A nanobody and a LysR substrate-binding domain, step by step

The target is a LysR substrate-binding domain-containing protein from Actinomycetes: MDDLLATVPGNGARTGIRLGTHPHILLGEWLRLLETELPYRAVDTSLDYSGAVLTHFLANDQVDVVFMGRVADHHAPPLPSGTTERVITIEPCGIALASTHPLASRGRVSLTDLAGETWIPPQGGDDGGTAMLRAACEAAGFTPRFRYAEVDFNSMVGFVAAGFAITLASPTWVPGDGVTVVALSSHSTDCYRVLRWRTATMPTSEIDILHRTYHKLYRSIVQRNTAALRWLADNPDSRPRLLDVPTG

The starting binder is a nanobody (VHH): QVQLVESGGALVQPGGSLRLSCAASGFTVSDASMRWYRQAPGKEREWVAAILRDGGRKTYEDSVKGRFTISRDDARNTVYLQMNSLKPEDTAVYYCAANTLTRLSGGYDLMMRVHWGQGTQVTVSS

Predicted starting complex, target first:
Amino acid sequence: MDDLLATVPGNGARTGIRLGTHPHILLGEWLRLLETELPYRAVDTSLDYSGAVLTHFLANDQVDVVFMGRVADHHAPPLPSGTTERVITIEPCGIALASTHPLASRGRVSLTDLAGETWIPPQGGDDGGTAMLRAACEAAGFTPRFRYAEVDFNSMVGFVAAGFAITLASPTWVPGDGVTVVALSSHSTDCYRVLRWRTATMPTSEIDILHRTYHKLYRSIVQRNTAALRWLADNPDSRPRLLDVPTG
Amino acid sequence: QVQLVESGGALVQPGGSLRLSCAASGFTVSDASMRWYRQAPGKEREWVAAILRDGGRKTYEDSVKGRFTISRDDARNTVYLQMNSLKPEDTAVYYCAANTLTRLSGGYDLMMRVHWGQGTQVTVSS
């Protein structure tokens, strides 16, 4: 006697997008833009700062697509079977520090100028940023101090403005009162922004929409940020690369 | 705490009209993207219409454009689907859905959630 389940497995029954992502400054506007650009998809989000946790969500069918960051050449969590990755943005990082910091007027600093500083490490701890900074500092002859790993993005800005720590910054960082961004000379700190998705549940055409909508907002927020525009004008080799959607 | 209750499903003849209602509680409908979906027997659930948060921009699936109208009554916290010129192919369970957006405490932690109603049956007999 075989029991028949009342539940019918849905062959393409999914009407939504389950998006795994870290919290970031563009997320709110991006979700609103997706409502207009993908009106047929309801969106659910799952938030975590860890790329490993987000990738586990993908492997365990808790999400359909992940947005995450990693440094170049970092050992990212392995892609789960049936998934793929696209790098959509490559962006340089600067150094965010208090506007009262002695180095704030320099525009550009060397890594050795930062000996003795306290750092807020990259959130999540597994994007490669902490390992990269530690290795570079040790090659330059000092051991960096990492503190405050558990602070959220808003608290991070306040800690930096108050002078407790410095951290990496990107062009979409909107400096508040009391924070200045300076370039790091003779060192690449490029951050990759990536989409990972399950190919069975996410058509490439929808990945292309996520890609294009993220870039539209990236351009918009940088254009509204006078400090970022000045910083990038003064440091042209640090400009972000917004990678085109592959043409068919 | 979020609830969506659909009503108004009925048996109608081809060419007839129905209005479906979706009464919402636990959130304000103008703060969400409100949507209608339908599922015919043996088929996948498909999107029908949406009315977006704030300004209420409306979008429709191609096969219902000109026949169906989504609307929102903010005072009653209710979303409607007016269905005209009904066809046998419109026979389905119709579901209301809400895509809500909540800011979690402490920062840029934004949660978007989909909430579903129980569905209401529309039957268009040929």
């Amino acid at each position: 006697m075989d029991d028949l389940l009342a539940t019918v497995p849905g062959n393409g029954a999914r009407t939504g997008i389950r998006l795994g992502t870290h919290p970031h400054i563009l997320l709110g506007e991006w979700l609103r833009l997706l409502e207009t650009e993908l009106p047929y998809r309801a969106v659910d989000t799952s938030l975590d700062y860890s790329g490993a946790v987000l990738t586990h969500f993908l492997a365990n069918d808790q999400v359909d697509v992940v947005f995450m960051g990693r440094v170049a050449d970092h050992h990212a969590p392995p892609l789960p079977s049936g998934t793929t990755e696209r790098v959509i943005t490559i962006e340089p990082c600067g150094i965010a520090l208090a506007s009262t910091h002695p180095l704030a007027s320099r525009g550009r600093v060397s890594l050795t100028d930062l000996a003795g500083e306290t750092w807020i490490p990259p959130q999540g701890g597994d994007d490669g940023g902490t390992a990269m900074l530690r290795a570079a500092c040790e090659a330059a002859g000092f051991t960096p101090r990492f503190r405050y790993a558990e602070v959220d993005f808003n608290s991070m800005v306040g800690f930096v403005a108050a002078g407790f720590a410095i951290t990496l910054a990107s062009p979409t960082w909107v400096p508040g009162d009391g924070v200045t961004v300076v370039a790091l000379s003779s060192h690449s700190t490029d951050c990759y922004r990536v989409l990972r998705w399950r190919t069975a549940t996410m058509p490439t055409s929808e990945i292309d929409i996520l890609h294009r909508t993220y870039h539209k907002l990236y351009r918009s927020i940088v254009q509204r940020n006078t400090a970022a525009l000045r910083w990038l004008a003064d440091n042209p080799d640090s400009r972000p690369r917004l990678l085109d959607v592959p043409t068919g | 705490q979020v609830q969506l209750v659909e009503s108004g499903g009925a048996l109608v003849q081809p060419g007839g009209s129905l209005r479906l209602s979706c009464a919402a509680s636990g959130f304000t409908v103008s703060d969400a993207s409100m949507r209608w979906y339908r599922q015919a027997p043996g088929k996948e659930r498909e999107w029908v219409a949406a009315i977006l948060r704030d300004g209420g921009r409306k979008t429709y699936e191609d096969s219902v454009k000109g026949r169906f109208t989504i609307s929102r009554d903010d005072a009653r916290n209710t979303v409607y689907l007016q269905m005209n010129s009904l066809k046998p192919e419109d026979t389905a369970v119709y579901y209301c859905a809400a895509n809500t957006l909540t800011r979690l405490s402490g920062g840029y932690d934004l949660m978007m959630r989909v909430h579903w109603g129980q569905g209401t049956q529309v039957t268009v007999s040929s």

Residues are numbered sequentially along each chain, not by an antibody scheme. Every structure and change in binding described here is computed, and none is confirmed by measurement.

The site on the target comprises a loop at P23 to I25, a helix running from L27 to T36, a loop through P39 to R41, and a strand from A42 to L47. The binder's CDR2 meets the helix, and its CDR1 and framework meet the P39 loop. Its CDR3 hydrogen-bonds along the strand and reaches over to the P23 loop. Each step mutates the parent sequence, meaning the best design so far.

1. Here's what G106H does to this binder: it leaves predicted affinity about unchanged. Glycine and histidine at this CDR3 position both only graze target N154, so the added ring seems to find little to do. Binder W47 gains a hydrogen bond to the backbone of target P39, but the parent sequence stays.

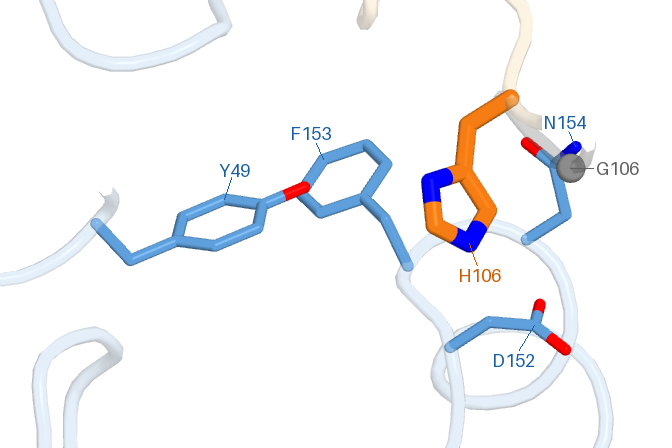
G106H, with the old residue in gray, the new side chain in orange, and target Y49, D152, F153 and N154 in blue. Only one of the repeated predictions is pictured each time, with dashes for its possible hydrogen bonds; the text goes by what most predictions agree on, which may be fewer bonds.

2. When introduced into this binder, L110V+M111I improves predicted binding. In CDR3, V110 rests against target L27 and G28 as the leucine did, while I111 keeps a light touch on target T45 and adds one on L47. Compact, branched side chains may suit this stretch beside the strand, though the contacts change little and neither mutation is tested alone. Both enter the parent sequence.

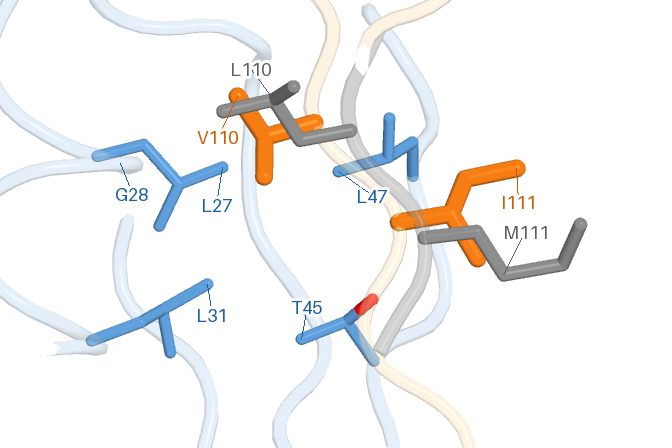
L110V+M111I beside target L27, G28, L31, T45 and L47.

3. For L52K+M112N, binding is expected to fall sharply. In the parent sequence, L52 lies against target E35 and T36, and M112 contacts target L31, E35 and V43 while its backbone hydrogen-bonds to T45. The variant cannot be placed reliably on the target. Making two hydrophobic contacts polar is a plausible cause, and neither mutation is kept.

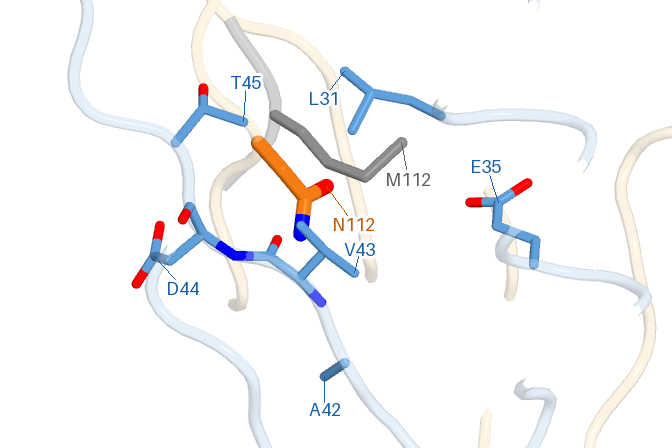
M112N, with the variant laid onto the earlier design's pose, near target L31, E35, V43 and T45.

4. Taken alone, the M112I variant is predicted to bind far less tightly than the parent sequence. The methionine's contacts with helix and strand give way to an uncertain pose, so hydrophobicity is evidently not enough here. Isoleucine branches close to the backbone and might crowd the pairing with target T45. It is dropped.

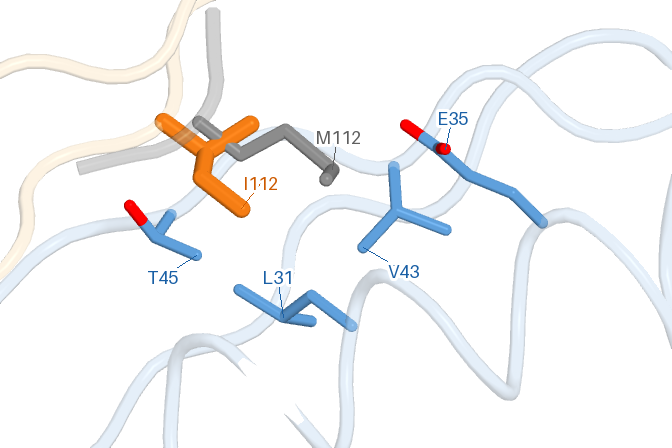
M112I among target L31, E35, V43 and T45.

5. Here's what R35E+R113Y does: it lowers predicted affinity. In the parent sequence, R35 hydrogen-bonds to the backbone of target P39 and R41, and R113 forms a salt bridge with target D44 and a hydrogen bond to the T45 backbone. The variant adopts a different pose, its glutamate pairing with target R241 and its tyrosine contacting target L242 and D244. Losing the arginines' bonds probably undermines the original pose, and the pair is set aside.

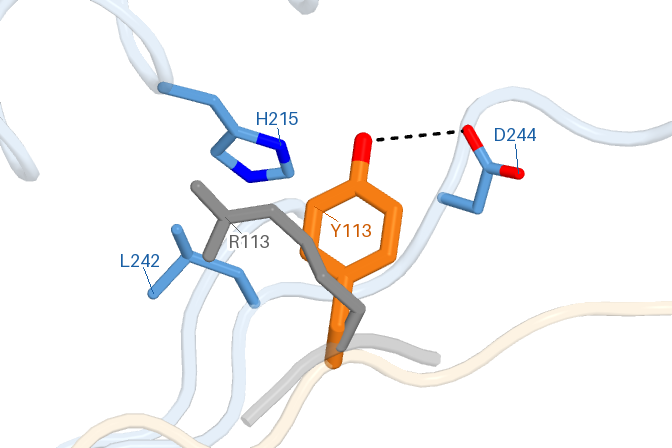
R113Y, with the old binder laid onto the new pose, near target H215, L242 and D244.

6. Introducing N99I+M112H severely impairs modelled binding. Binder N99 ordinarily sits against target A42 and hydrogen-bonds to the V43 backbone, while binder M112 spans helix and strand. No dependable pose emerges for the variant. Isoleucine cannot make a side-chain hydrogen bond and histidine may fit poorly, but their effects cannot be separated. The parent sequence stands.

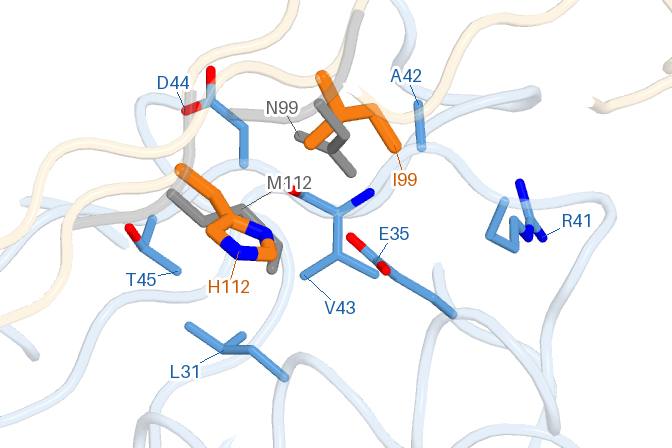
N99I+M112H beside target L31, E35 and R41 to T45.

7. For R57N+N99G, binding is expected to hold about level. Binder position 57 gives up only a faint contact with target T36, whereas G99 loses the asparagine's hold on the strand and merely brushes target E35. Binder S33 gains a hydrogen bond to that glutamate, and binder Y108 gains contact with target P23 and H24, which may compensate. Neither mutation is carried forward.

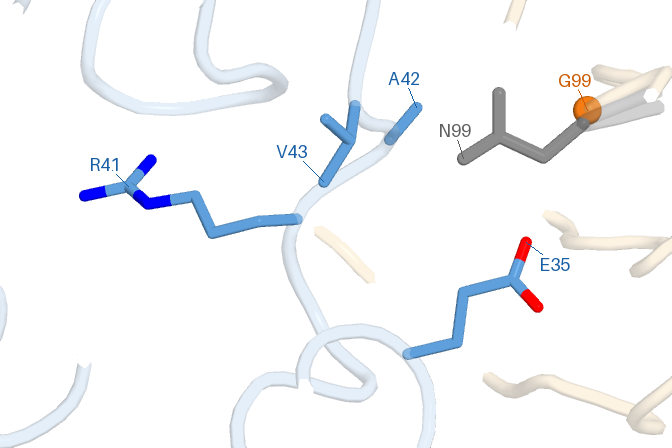
N99G near target E35, R41, A42 and V43.

8. On its own, S33N is predicted to bind much less tightly than the parent sequence. The CDR1 serine sits against target E35, and with asparagine the binder has no well-defined placement. Serine may fit this spot in a way the longer amide cannot, although no new contacts are available to confirm that. S33 stays.

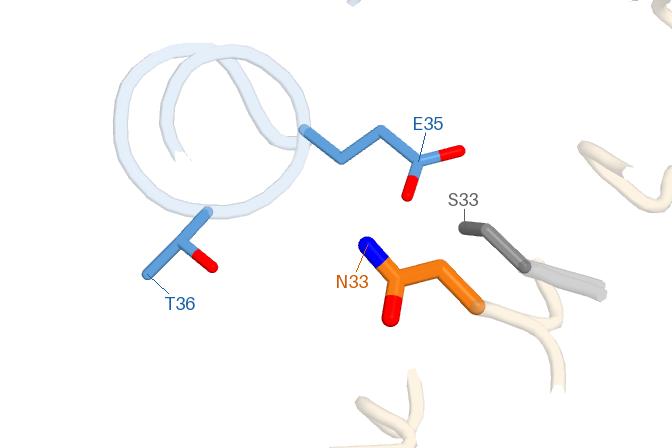
S33N beside target E35 and T36.

9. Here's what Y108W does: it keeps computed affinity roughly the same. The CDR3 tyrosine lies on target I25 and F153, and tryptophan covers these plus P23 and H24. This patch appears to accept either aromatic ring without rewarding the extra surface, so the tyrosine remains.

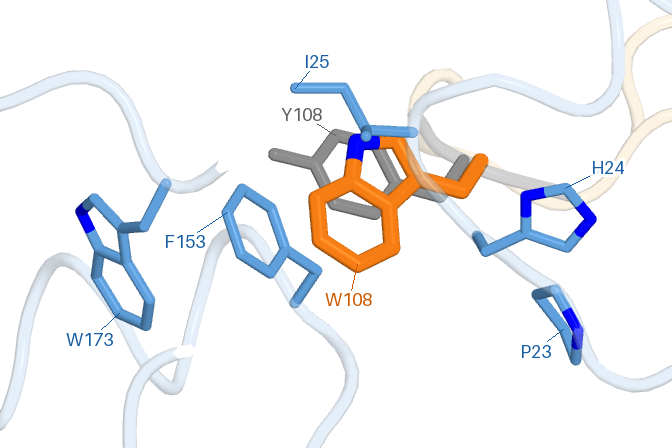
Y108W with target P23, H24, I25, F153 and W173.

10. When introduced together, S33G+R53K impairs predicted binding. Glycine scarcely reaches target E35, and lysine loses the arginine's salt bridge to that same residue while staying near the like charge of target R32. A weaker grip on target E35 is the likely cost, despite a new hydrogen bond from binder R57 to the target T36 backbone. Both mutations are dropped.

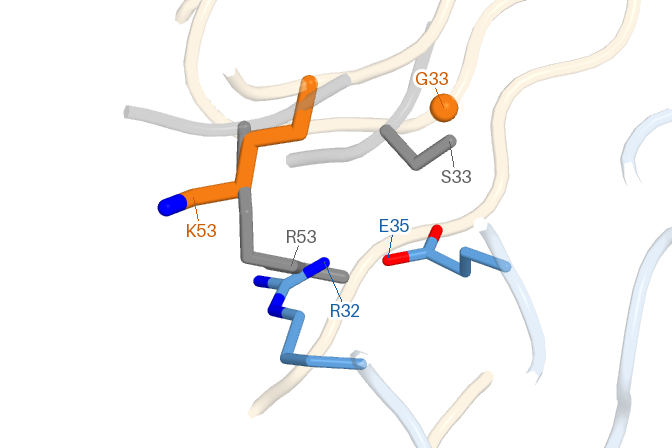
S33G+R53K facing target R32 and E35.

11. For S33R+G106I, the model expects binding to fall steeply. The parent's S33 contacts target E35 and its G106 grazes target N154, but the variant yields no trustworthy pose. Suspicion falls on the arginine, since position 33 was sensitive in step 8 and position 106 tolerant in step 1, though this pair cannot prove it. The parent sequence is retained.

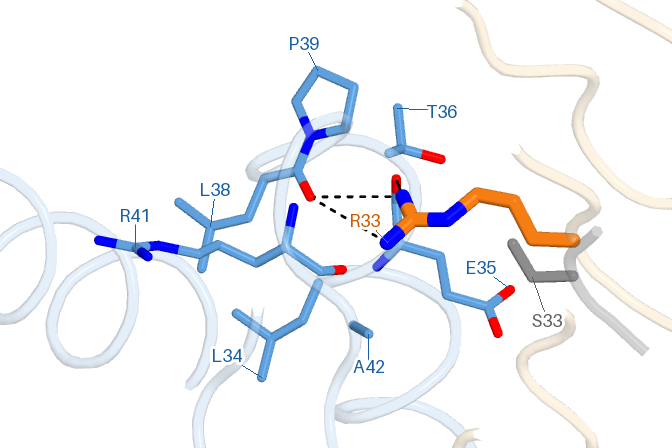
S33R near target L34, E35, T36, P39 and A42.

12. Taken alone, the D109G variant is predicted to bind far more tightly than the parent sequence. The CDR3 aspartate presses against nonpolar target P23 and L47, which glycine hardly touches. Binder Y108 now contacts target H24 and binder V110 reaches target L31, although binder R103 comes near the like charge of target R32. Removing a charged, polar group from a hydrophobic patch probably helps, and glycine's flexibility may let its neighbours settle. D109G joins the parent sequence.

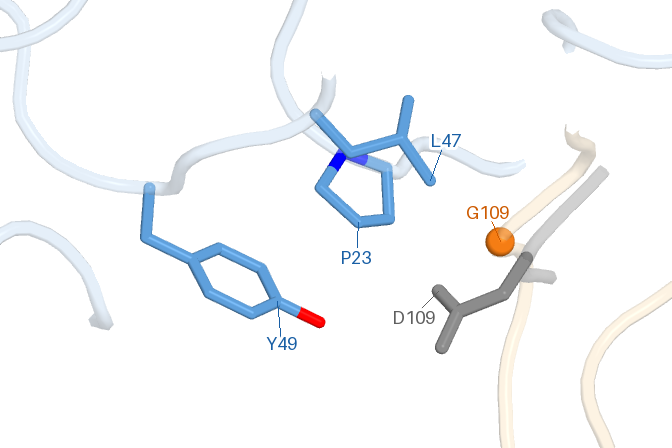
D109G beside target P23, L47 and Y49.

13. Here's what R103H+V114M does: it greatly lowers predicted affinity. Histidine removes the like-charge approach to target R32 and makes no lasting contact. Methionine keeps the valine's contact with target A42 and its backbone hydrogen bond to D44, but no longer packs against D44. Binder V110 also loses target G28, while binder W116 gains target T15. These modest shifts do not fully explain so large a drop, and the pair is discarded.

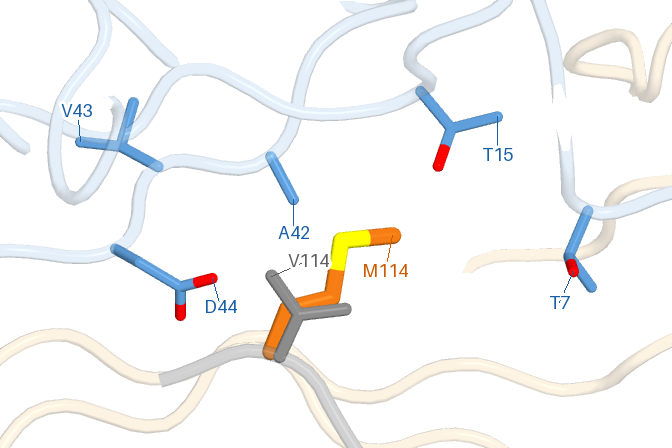
V114M near target T7, T15, A42, V43 and D44.

14. When introduced into this binder, R35K+M112A improves computed binding. Lysine preserves the hydrogen bonds to the backbone of target P39 and R41 but loses contact with A42. Alanine gives up the methionine's contacts with target L31, E35 and V43 and sits against D44 and T45, its backbone bonds intact. Binder L101, S33 and V114 now contact target L31, E35 and V43 respectively, while binder T59 leaves target P39 and binder R103 moves off target R32. A small residue at 112 may let the surfaces close together, but the credit belongs to the pair, and both are kept.

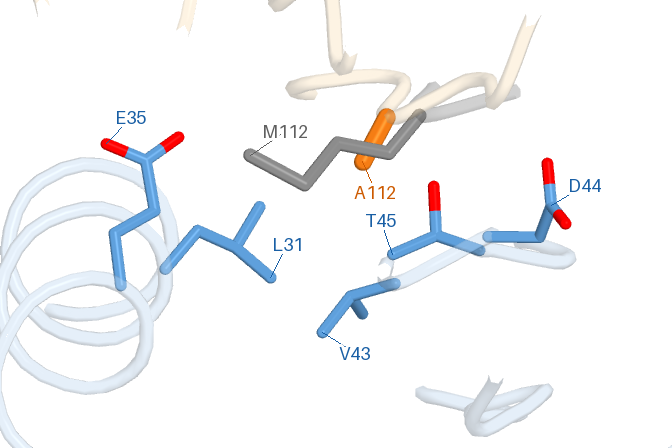
M112A among target L31, E35, V43, D44 and T45.

15. For S33F+G107Y, binding is expected to fall. Phenylalanine keeps the serine's contact with target E35 and adds P39, while tyrosine loses the glycine's light touch on target N154. Binder K35 loses its hydrogen bond to target P39, and binder L52 and N99 lose packing against target T36 and V43 respectively. The ring at 33 may be displacing its neighbours. Neither mutation is kept.

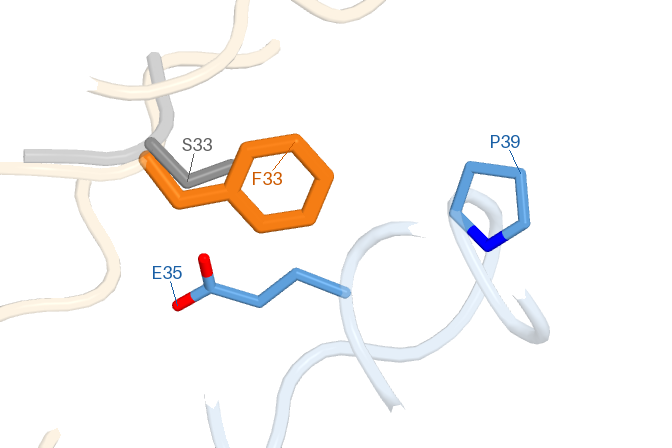
S33F beside target E35 and P39.

16. The R103S+G109N variant is predicted to bind less tightly than the parent sequence. Neither arginine nor serine at 103 holds a stable target contact, while asparagine fills the space against target P23 and L47 that glycine leaves open. Binder Y108 gains a backbone hydrogen bond with target H24, but binder N99 and A112 lose packing against target V43 and D44 respectively. As with aspartate, a polar side chain at 109 may fit poorly, though it is not isolated here. The parent sequence stands.

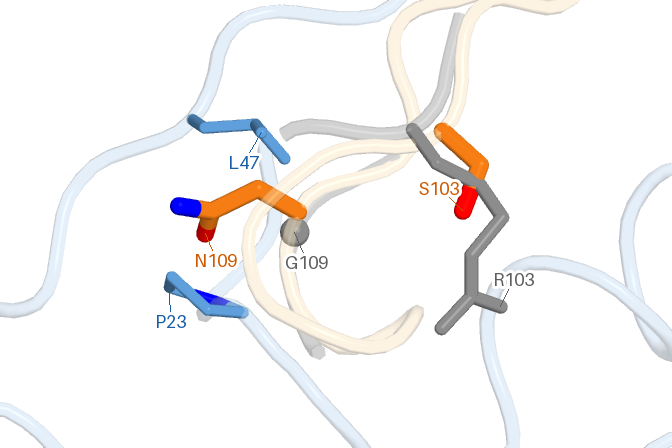
R103S+G109N with target P23 and L47.

The best design carries R35K+D109G+L110V+M111I+M112A and is predicted to bind far better than the start: QVQLVESGGALVQPGGSLRLSCAASGFTVSDASMKWYRQAPGKEREWVAAILRDGGRKTYEDSVKGRFTISRDDARNTVYLQMNSLKPEDTAVYYCAANTLTRLSGGYGVIARVHWGQGTQVTVSS

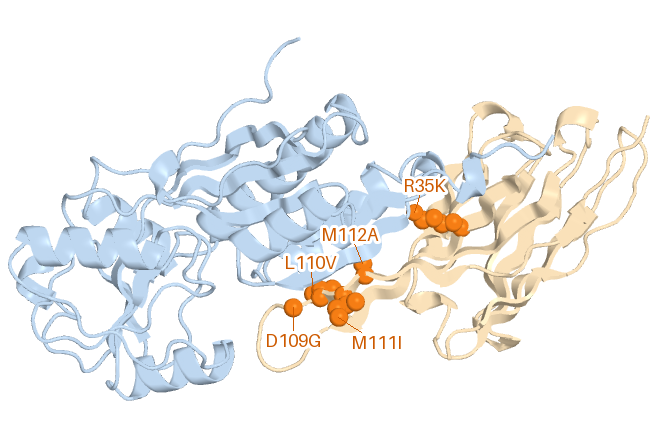
The final complex, with the target in pale blue, the binder in pale orange, and side chains that differ from the start as orange spheres.

Against this target, the predictions favor a CDR3 that lies close along the strand, with the backbones of binder residues 110, 112 and 114 hydrogen-bonding to target T45 and D44. They favor compact residues there: glycine at 109, the clearest single gain, then valine at 110, isoleucine at 111, alanine at 112 and valine at 114, each supported only by paired changes. Either tyrosine or tryptophan at 108 can cover target I25 and F153.

Elsewhere, the favored binder has serine at 33 and arginine at 53 facing target E35, leucine at 52 on the helix, and aspartate at 54 paired with target R32. Lysine or arginine at binder position 35 donates hydrogen bonds to the target's P39 loop, supported by framework Y37 and W47. The predictions argue against aspartate at 109, isoleucine at 112 and asparagine at 33. Less directly, they also discourage asparagine at 109, asparagine or histidine at 112, bulky residues at 33, methionine at 114 and a charge reversal at 35.